Engineer: The target is an Enterobacterales protein containing an antirepressor C-terminal domain: MISKLQFNQLAEQVRLYETRLTELEQVITTMQRKHSIPEGMSPLTTLAAEMGLSTSKAELLARNCGVLVVRQGNQLIVNESRYREAATIVIKGSKRKIGSKYWYHPLIGKFIMTGRAPK

The starting antibody Fv is: VH: QVQLVQSGAEVKKPGSSVKVSCKASGYTFTDDPINWVRQAPGQGLEWMGWIWPLNDTTYYNPKFKGRVTITADKSTSTAYMELSSLRSEDTAVYYCARQDIDTGGLYWGQGTTVTVSS VL: DIVMTQSPDSLAVSLGERATINCRSSQSLLDDVGDNNLEWYQQKPGQPPKLLIYKASTRASGVPDRFSGSGSGTDFTLTISSLQAEDVAVYYCFHTATPQYTFGGGTKVEIK

Predicted complex (target, then binder):
């Protein structure tokens, strides 16, 4: 028997996956018809630079937070609004060790941020 | 001194659930993730998931997703692992382990034997 | 997920001789800050595992000098330079390079 908490967690997971599938269908359709970046998508490298993360950490963040990552030629693109939401939550929830130049969040491990960390 | 003390052994019937507790002391409970790892008799170590009590972030091994729930109670410095829909192959020793975020290394509780039999 | 492959499955070594255990990961464990997110654990019968090595090559506190770790990226080695009777155990490699952690299959070390 599934507890009320477990049922609610599963229901949210299903809603998340349904949304991701819809996004993927839209992205695939656009990419099949055009060479341009689909509406609402942005290059991961652009978002990484804006938020002060390495490209590798930005990709790890997207994948581990369930943000759809799609390859378009030699670049990766992501849903910009979903990425910004995930990145804000992870970066705000990260811990900086006293006396260290690195930050930590278990979804992305140890990382270095360029510029000032968010509050 | 860092110490993880787990709840006692459990004997369960198939189809039921078990909830194992892990009380932490000797460090700031919210600083480090708590991992859950099991070991069936004569078998290797199998990672189940972790929780970071700082913000209740969790990550589960997909093998157990849907059956395992990991929680933490910051007021008592206690982590919990609940495994539902038990089967005989869930018979194992269940460990909690504090993960030092500086080194990545695990520091283990004493283990809790869960036996699932009809 | 990252697959961790240990070899051999078991190893018999004479007292005082060298024991070598290998671990290979399906993806690099090296992170952006230069650390290999690879650990070695020792487990004796009836006991919880004990941390031996972290960051691939750093001995945990209280671990004898005869234990050493080496390697980087995808290939790692645990070496026991002079096997003692108390070193009879199962040894596991373990990674924390991604949020889904994985143990190697283990290597049982015995006295020949």
């Amino acid at each position: 028997m599934i507890s009320k908490l477990q049922f609610n967690q599963l229901a949210e997971q299903v809603r998340l996956y349904e949304t991701r599938l819809t996004e993927l269908e839209q992205v695939i359709t656009t990419m099949q018809r055009k060479h341009s970046i689909p509406e609402g998508m942005s290059p991961l490298t652009t978002l990484a630079a804006e938020m002060g993360l390495s490209t590798s950490k930005a990709e790890l963040l997207a994948r581990n937070c369930g943000v759809l990552v799609v390859r378009q030629g030699n670049q990766l693109i992501v849903n910009e609004s979903r990425y910004r939401e995930a990145a804000t939550i992870v970066i705000k929830g990260s811990k900086r060790k006293i006396g260290s130049k690195y930050w930590y969040h278990p979804l992305i491990g140890k990382f270095i941020m360029t510029g000032r960390a968010p509050k | 001194q860092v110490q993880l003390v787990q709840s006692g052994a459990e004997v369960k019937k198939p189809g039921s659930s078990v909830k194992v507790s892990c009380k932490a002391s000797g460090y700031t409970f919210t600083d480090d993730p708590i991992n859950w790892v099991r070991q069936a008799p004569g078998q290797g170590l199998e990672w189940m998931g972790w929780i970071w009590p700082l913000n209740d972030t969790t990550y589960y091994n997909p093998k157990f997703k849907g059956r395992v729930t990991i929680t933490a109670d910051k007021s008592t410095s206690t982590a919990y692992m609940e495994l539902s829909s038990l089967r005989s192959e869930d018979t194992a020793v269940y460990y909690c382990a504090r993960q030092d975020i500086d080194t990545g290394g695990l520091y283990w509780g004493q283990g809790t034997t869960v036996t699932v039999s009809s | 997920d990252i697959v961790m492959t240990q070899s051999p499955d078991s190893l018999a070594v004479s007292l005082g001789e060298r024991a070598t255990i290998n671990c290979r990961s399906s993806q690099s464990l090296l992170d952006d800050v230069g650390d290999n997110n690879l650990e070695w654990y020792q487990q004796k019968p009836g006991q919880p595992p004990k941390l031996l090595i972290y960051k691939a090559s750093t001995r945990a506190s209280g671990v004898p000098d005869r234990f050493s770790g080496s390697g980087s990226g995808t290939d790692f080695t645990l070496t026991i330079s002079s096997l003692q009777a108390e070193d009879v155990a199962v040894y596991y490699c373990f990674h924390t390079a991604t949020p889904q952690y994985t143990f190697g299959g283990g290597t049982k070390v015995e006295i020949k």

What does the site look like?

Analyst: It is a lysine-rich surface, including K57, K95, K97 and K110, around a hydrophobic patch at Y104, P106 and L107. HC W50 and HC W52 cover that patch, while binder aspartates pair with several of the lysines. Binder residues carry HC or LC, numbered sequentially along each chain, and all others are the target's. Every structure and binding outcome here is computed, not measured.

Engineer: With the starting design as the reference, would LC D31→H hurt the binder's grip?

Analyst: Yes, it is predicted to weaken binding greatly. This CDR-L1 aspartate only grazes K110, yet the histidine candidate cannot be placed reliably. Negative charge near the lysine may matter even without close contact.

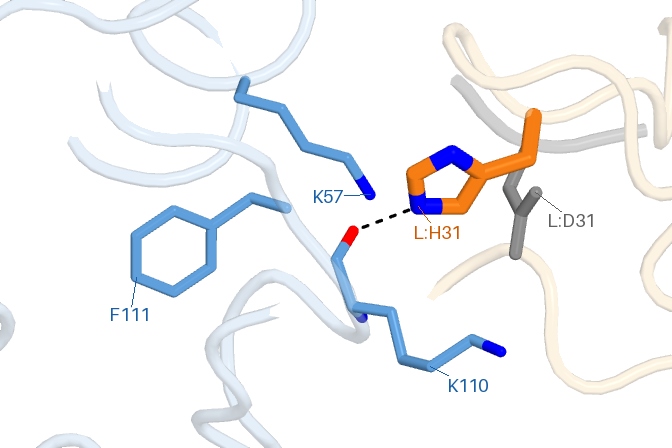
LC D31→H near K57, K110 and F111, with the old side chain gray, the new one orange and target residues blue. Each close-up shows one of several predicted models, with close polar atoms joined by dashes; the text counts only contacts that most of the models share.

Engineer: Tighter or looser binding after LC V33→I?

Analyst: Much tighter, by prediction. In CDR-L1, valine rests against Y102, K110 and I112. Isoleucine keeps Y102 and K110 but trades I112 for F111, and HC W52 gains contact with G93. The extra carbon probably fills this largely nonpolar spot better. This candidate becomes the reference.

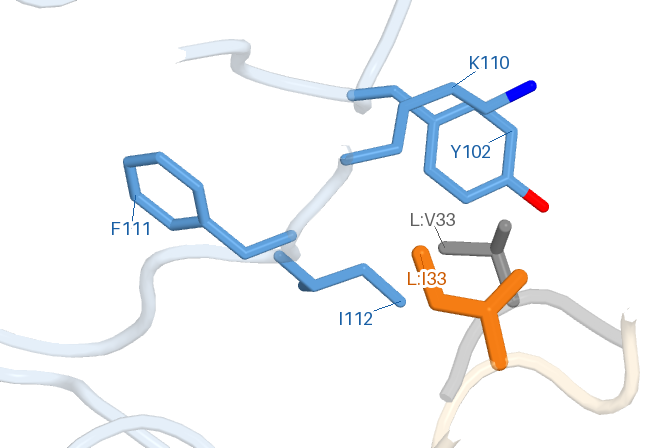
LC V33→I among Y102, K110, F111 and I112.

Engineer: Is LC P99→L a gain-of-affinity substitution?

Analyst: No, it sharply reduces predicted affinity. The CDR-L3 proline sits against N64 and L107, and leucine leaves no dependable model of the complex. Proline's rigid ring may help shape the loop in this background.

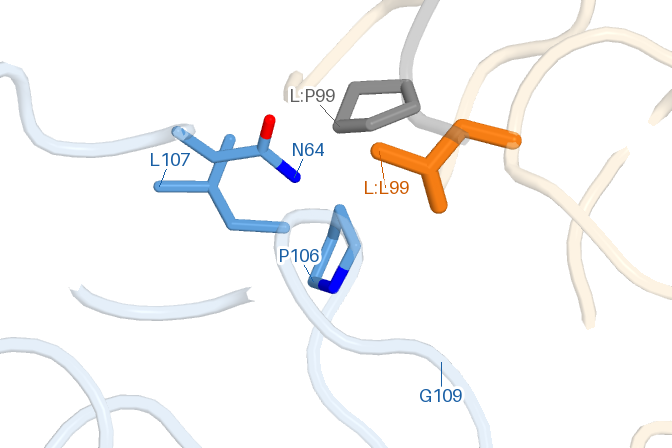
LC P99→L beside N64, P106 and L107.

Engineer: Does HC N55→D + LC I33→F bind more tightly than the reference?

Analyst: Yes, it is expected to. In CDR-H2, the asparagine hydrogen-bonds to the G93 backbone. Aspartate stays against G93 but bonds to H105, while HC W52 takes up a bond to that backbone. The larger phenylalanine keeps isoleucine's partners and adds I112. Either substitution could be responsible, and both carry forward in the new reference.

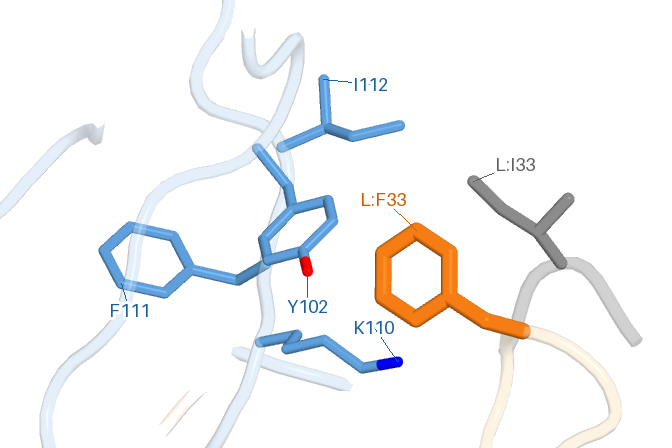
LC I33→F among Y102, K110, F111 and I112.

Engineer: Report the expected outcome of HC L54→Y + HC D55→N.

Analyst: Likely impaired relative to the reference. Leucine only brushes G93, S94 and K95, whereas tyrosine lies against K95. Asparagine returns to the G93 backbone, giving up H105, and HC W52 loses its backbone bond. The added packing apparently does not repay those losses.

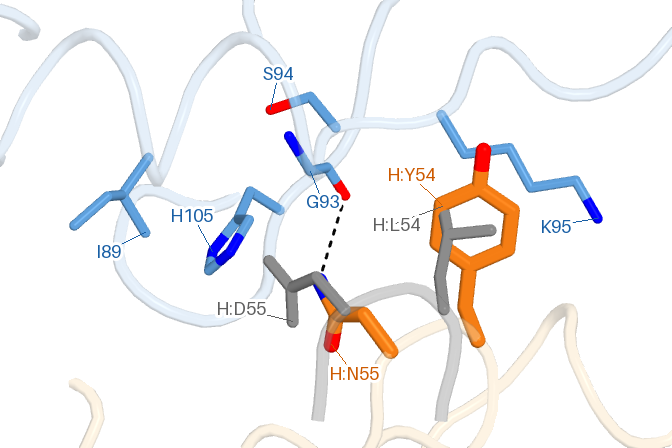
HC L54→Y + HC D55→N near G93, S94, K95 and H105.

Engineer: Would HC D55→R hurt the grip?

Analyst: Yes, the predicted weakening is large. Arginine bonds to the G93 backbone instead of H105, and the binder shifts, losing HC W52's bond to G93 and HC T57's contact with H105. A long, positive side chain plausibly suits this lysine-rich edge poorly.

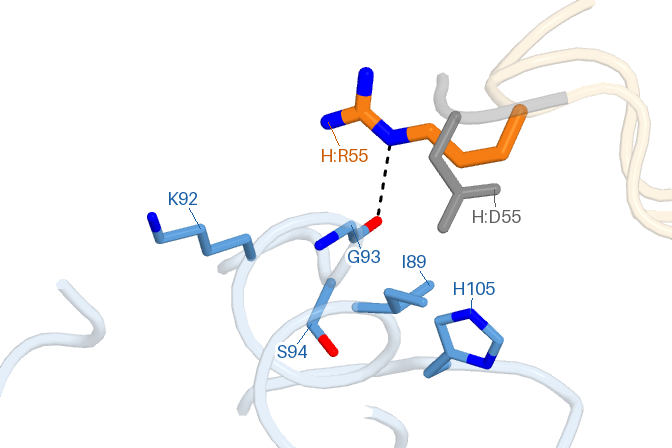
HC D55→R near K92, G93 and H105.

Engineer: Tighter or looser after LC F33→I + LC N37→L + LC P99→L?

Analyst: Far looser, as modelled. The substitutions shrink the side chain against Y102 and K110, replace an asparagine with no consistent target contact, and remove the proline by L107. No reliable binding mode emerges, and their effects cannot be separated.

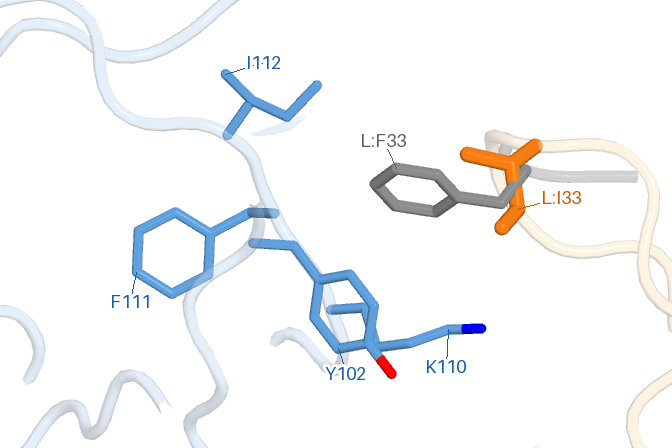
LC F33→I, overlaid on the reference pose, with Y102, K110, F111 and I112.

Engineer: Is HC D32→I + LC F33→A + LC D35→A a gain in affinity?

Analyst: No, predicted affinity falls steeply, and the binder's placement becomes uncertain. The candidate loses an aspartate at the fringe of K97, the aromatic ring against Y102, and LC D35's salt bridge to K110. Lost charge and lost packing could both contribute.

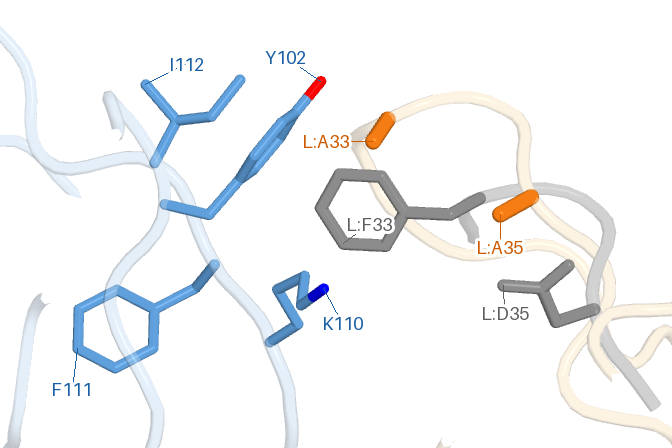
LC F33→A + LC D35→A near Y102, K110, F111 and I112.

Engineer: Does HC D55→N + LC P99→L bind more tightly than the reference?

Analyst: No, computed binding is much weaker. The aspartate that bonds to H105 and the proline against N64 and L107 are both gone, and the model is too uncertain to say what their replacements touch.

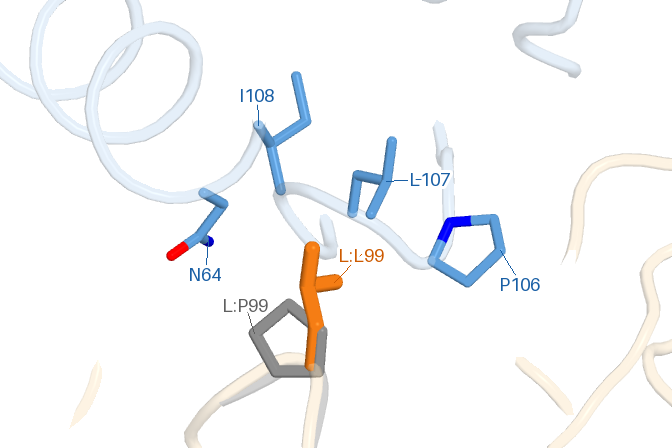
LC P99→L, overlaid on the reference pose, with N64, P106 and L107.

Engineer: What is expected from HC L54→Y alone?

Analyst: Likely much impaired. Tyrosine turns leucine's glancing contacts into packing against G93 and K95, but HC W52 loses its bond to the G93 backbone as it gains contact with S94. With HC D55 next door, the ring may disturb that arrangement. More contact at one position need not improve the whole interface.

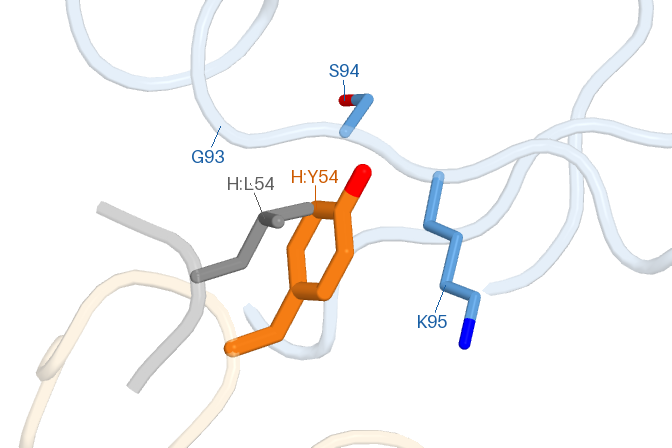
HC L54→Y beside G93, S94 and K95.

Engineer: Would LC P99→L alone hurt the current reference's grip?

Analyst: Yes, severely, according to the prediction. Replacing the proline at N64 and L107 again leaves the complex unresolved, so having HC D55 and LC F33 does not rescue it.

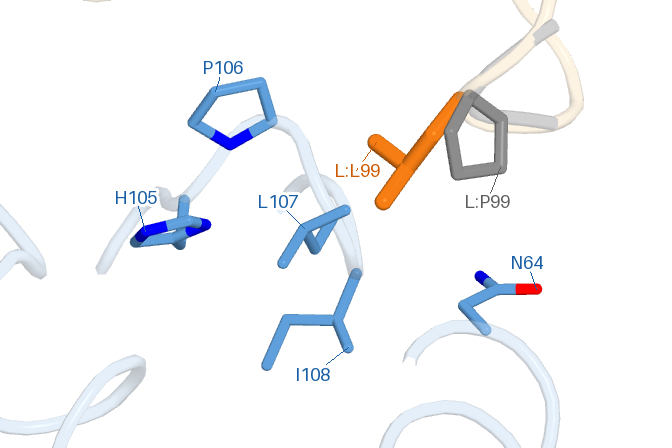
LC P99→L, overlaid on the reference pose, near N64, H105 and L107.

Engineer: Tighter or looser after HC D55→F?

Analyst: Predicted to be far looser. Phenylalanine cannot make aspartate's hydrogen bond to H105, and no trustworthy placement results. The ring may also be too bulky beside G93.

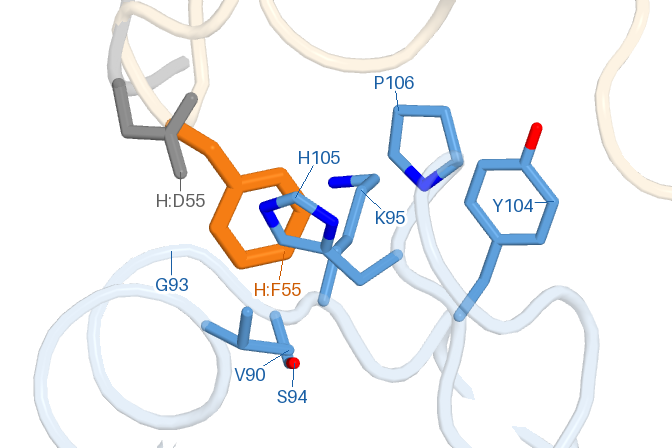
HC D55→F, overlaid on the reference pose, near G93, K95 and H105.

Engineer: Is HC D55→Q a gain-of-affinity substitution?

Analyst: No, modelled affinity drops a long way. Glutamine keeps both the G93 contact and the H105 bond, yet HC W52's backbone bond and HC T57's contact with H105 disappear. Its extra length may displace those neighbours, and the missing charge could matter too.

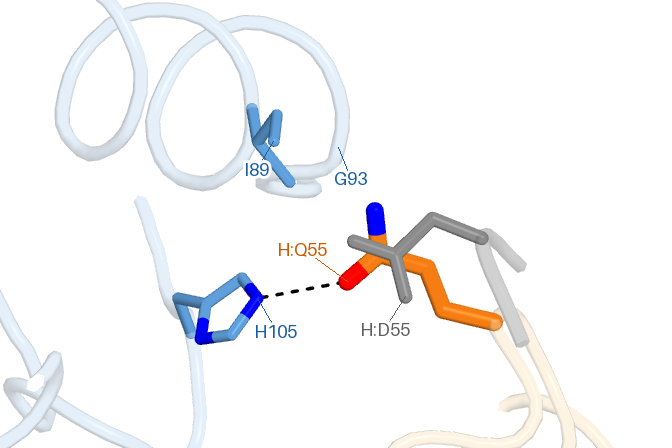
HC D55→Q near I89, G93 and H105.

Engineer: Does HC L54→Y + HC D55→N + LC P99→L bind more tightly than the reference?

Analyst: Yes, it is predicted to bind more tightly, and it becomes the reference. Tyrosine lies against G93 and K95, asparagine swaps H105 for the G93 backbone, and leucine keeps proline's partners, N64 and L107. The binder shifts, bringing HC T30 into a hydrogen bond with K95, HC D31 against K97 and HC P33 against Y104. It gives up HC W52's backbone bond, HC W50's contact with L107 and HC T57's with H105.

The two HC substitutions without the leucine lower predicted binding, as does the leucine without them. They seem to depend on one another, perhaps because together they suit the shifted pose.

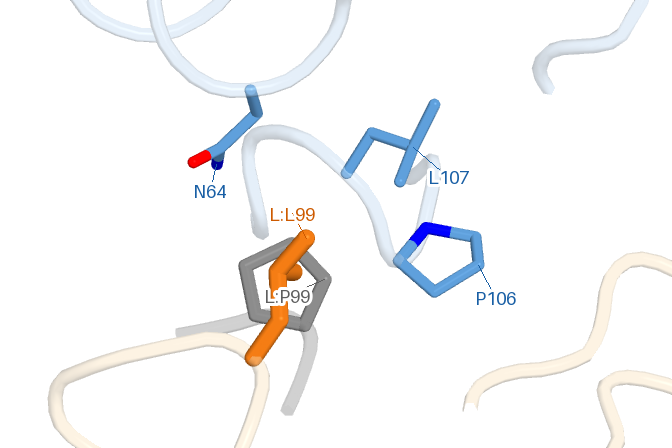
LC P99→L beside N64, P106 and L107.

Engineer: Report the expected outcome of HC G104→L + LC F33→I.

Analyst: Likely far below the reference. In CDR-H3, leucine reaches the target's Y104 where glycine has no steady contact. Isoleucine keeps phenylalanine's contacts with Y102 and K110 and adds F111. However, the hydrogen bonds from HC T30 to K95 and LC D32 to S56 go, as does HC Y54's contact with G93. New contacts apparently fail to compensate, and neither substitution can be singled out.

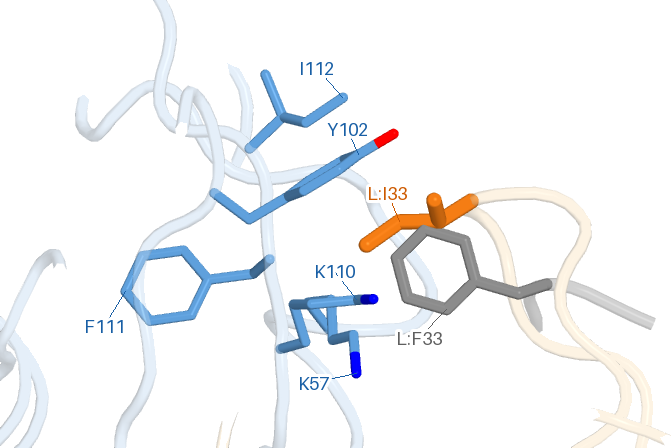
LC F33→I with Y102, K110, F111 and I112.

Engineer: Which design comes out best overall?

Analyst: The one carrying HC L54→Y + LC V33→F + LC P99→L relative to the start, with HC N55 restored. Its interface is modelled confidently, and its predicted binding is far better than the starting design's. Its sequence is: VH: QVQLVQSGAEVKKPGSSVKVSCKASGYTFTDDPINWVRQAPGQGLEWMGWIWPYNDTTYYNPKFKGRVTITADKSTSTAYMELSSLRSEDTAVYYCARQDIDTGGLYWGQGTTVTVSS VL: DIVMTQSPDSLAVSLGERATINCRSSQSLLDDFGDNNLEWYQQKPGQPPKLLIYKASTRASGVPDRFSGSGSGTDFTLTISSLQAEDVAVYYCFHTATLQYTFGGGTKVEIK

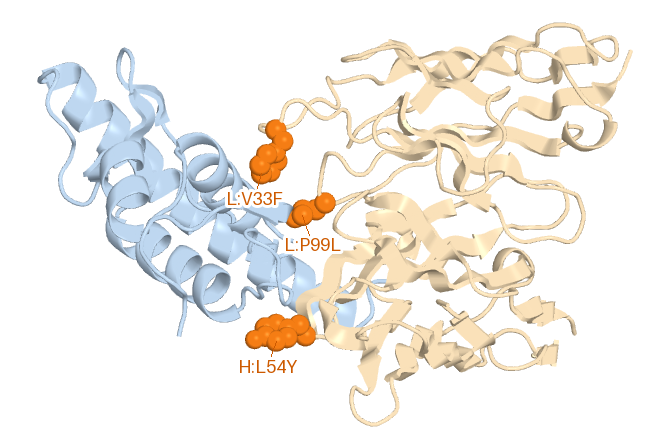
The whole final complex, target pale blue and binder pale orange, with side chains that differ from the start as orange spheres.

Engineer: What does this target want from a binder?

Analyst: The predictions favor a hydrophobic centre ringed by acidic and polar groups. HC W52 spans G93 to K95 and Y104 to P106, supported by HC W50 and HC I101. HC D31, HC D102 and LC D32 form salt bridges with K95, K97 and K57, respectively. These residues are never varied, so their importance is inferred from contacts.

LC position 33 favors a sizeable hydrophobic side chain against Y102 and K110: isoleucine beats valine, and phenylalanine appears in the best design. HC position 55 favors a short polar one, aspartate or asparagine depending on context, near G93 and H105. Avoid arginine, phenylalanine and glutamine there, and be wary of removing aspartates near K110, especially LC D31. HC Y54 and LC L99 are favored only together, alongside HC N55, so treat those three as a set.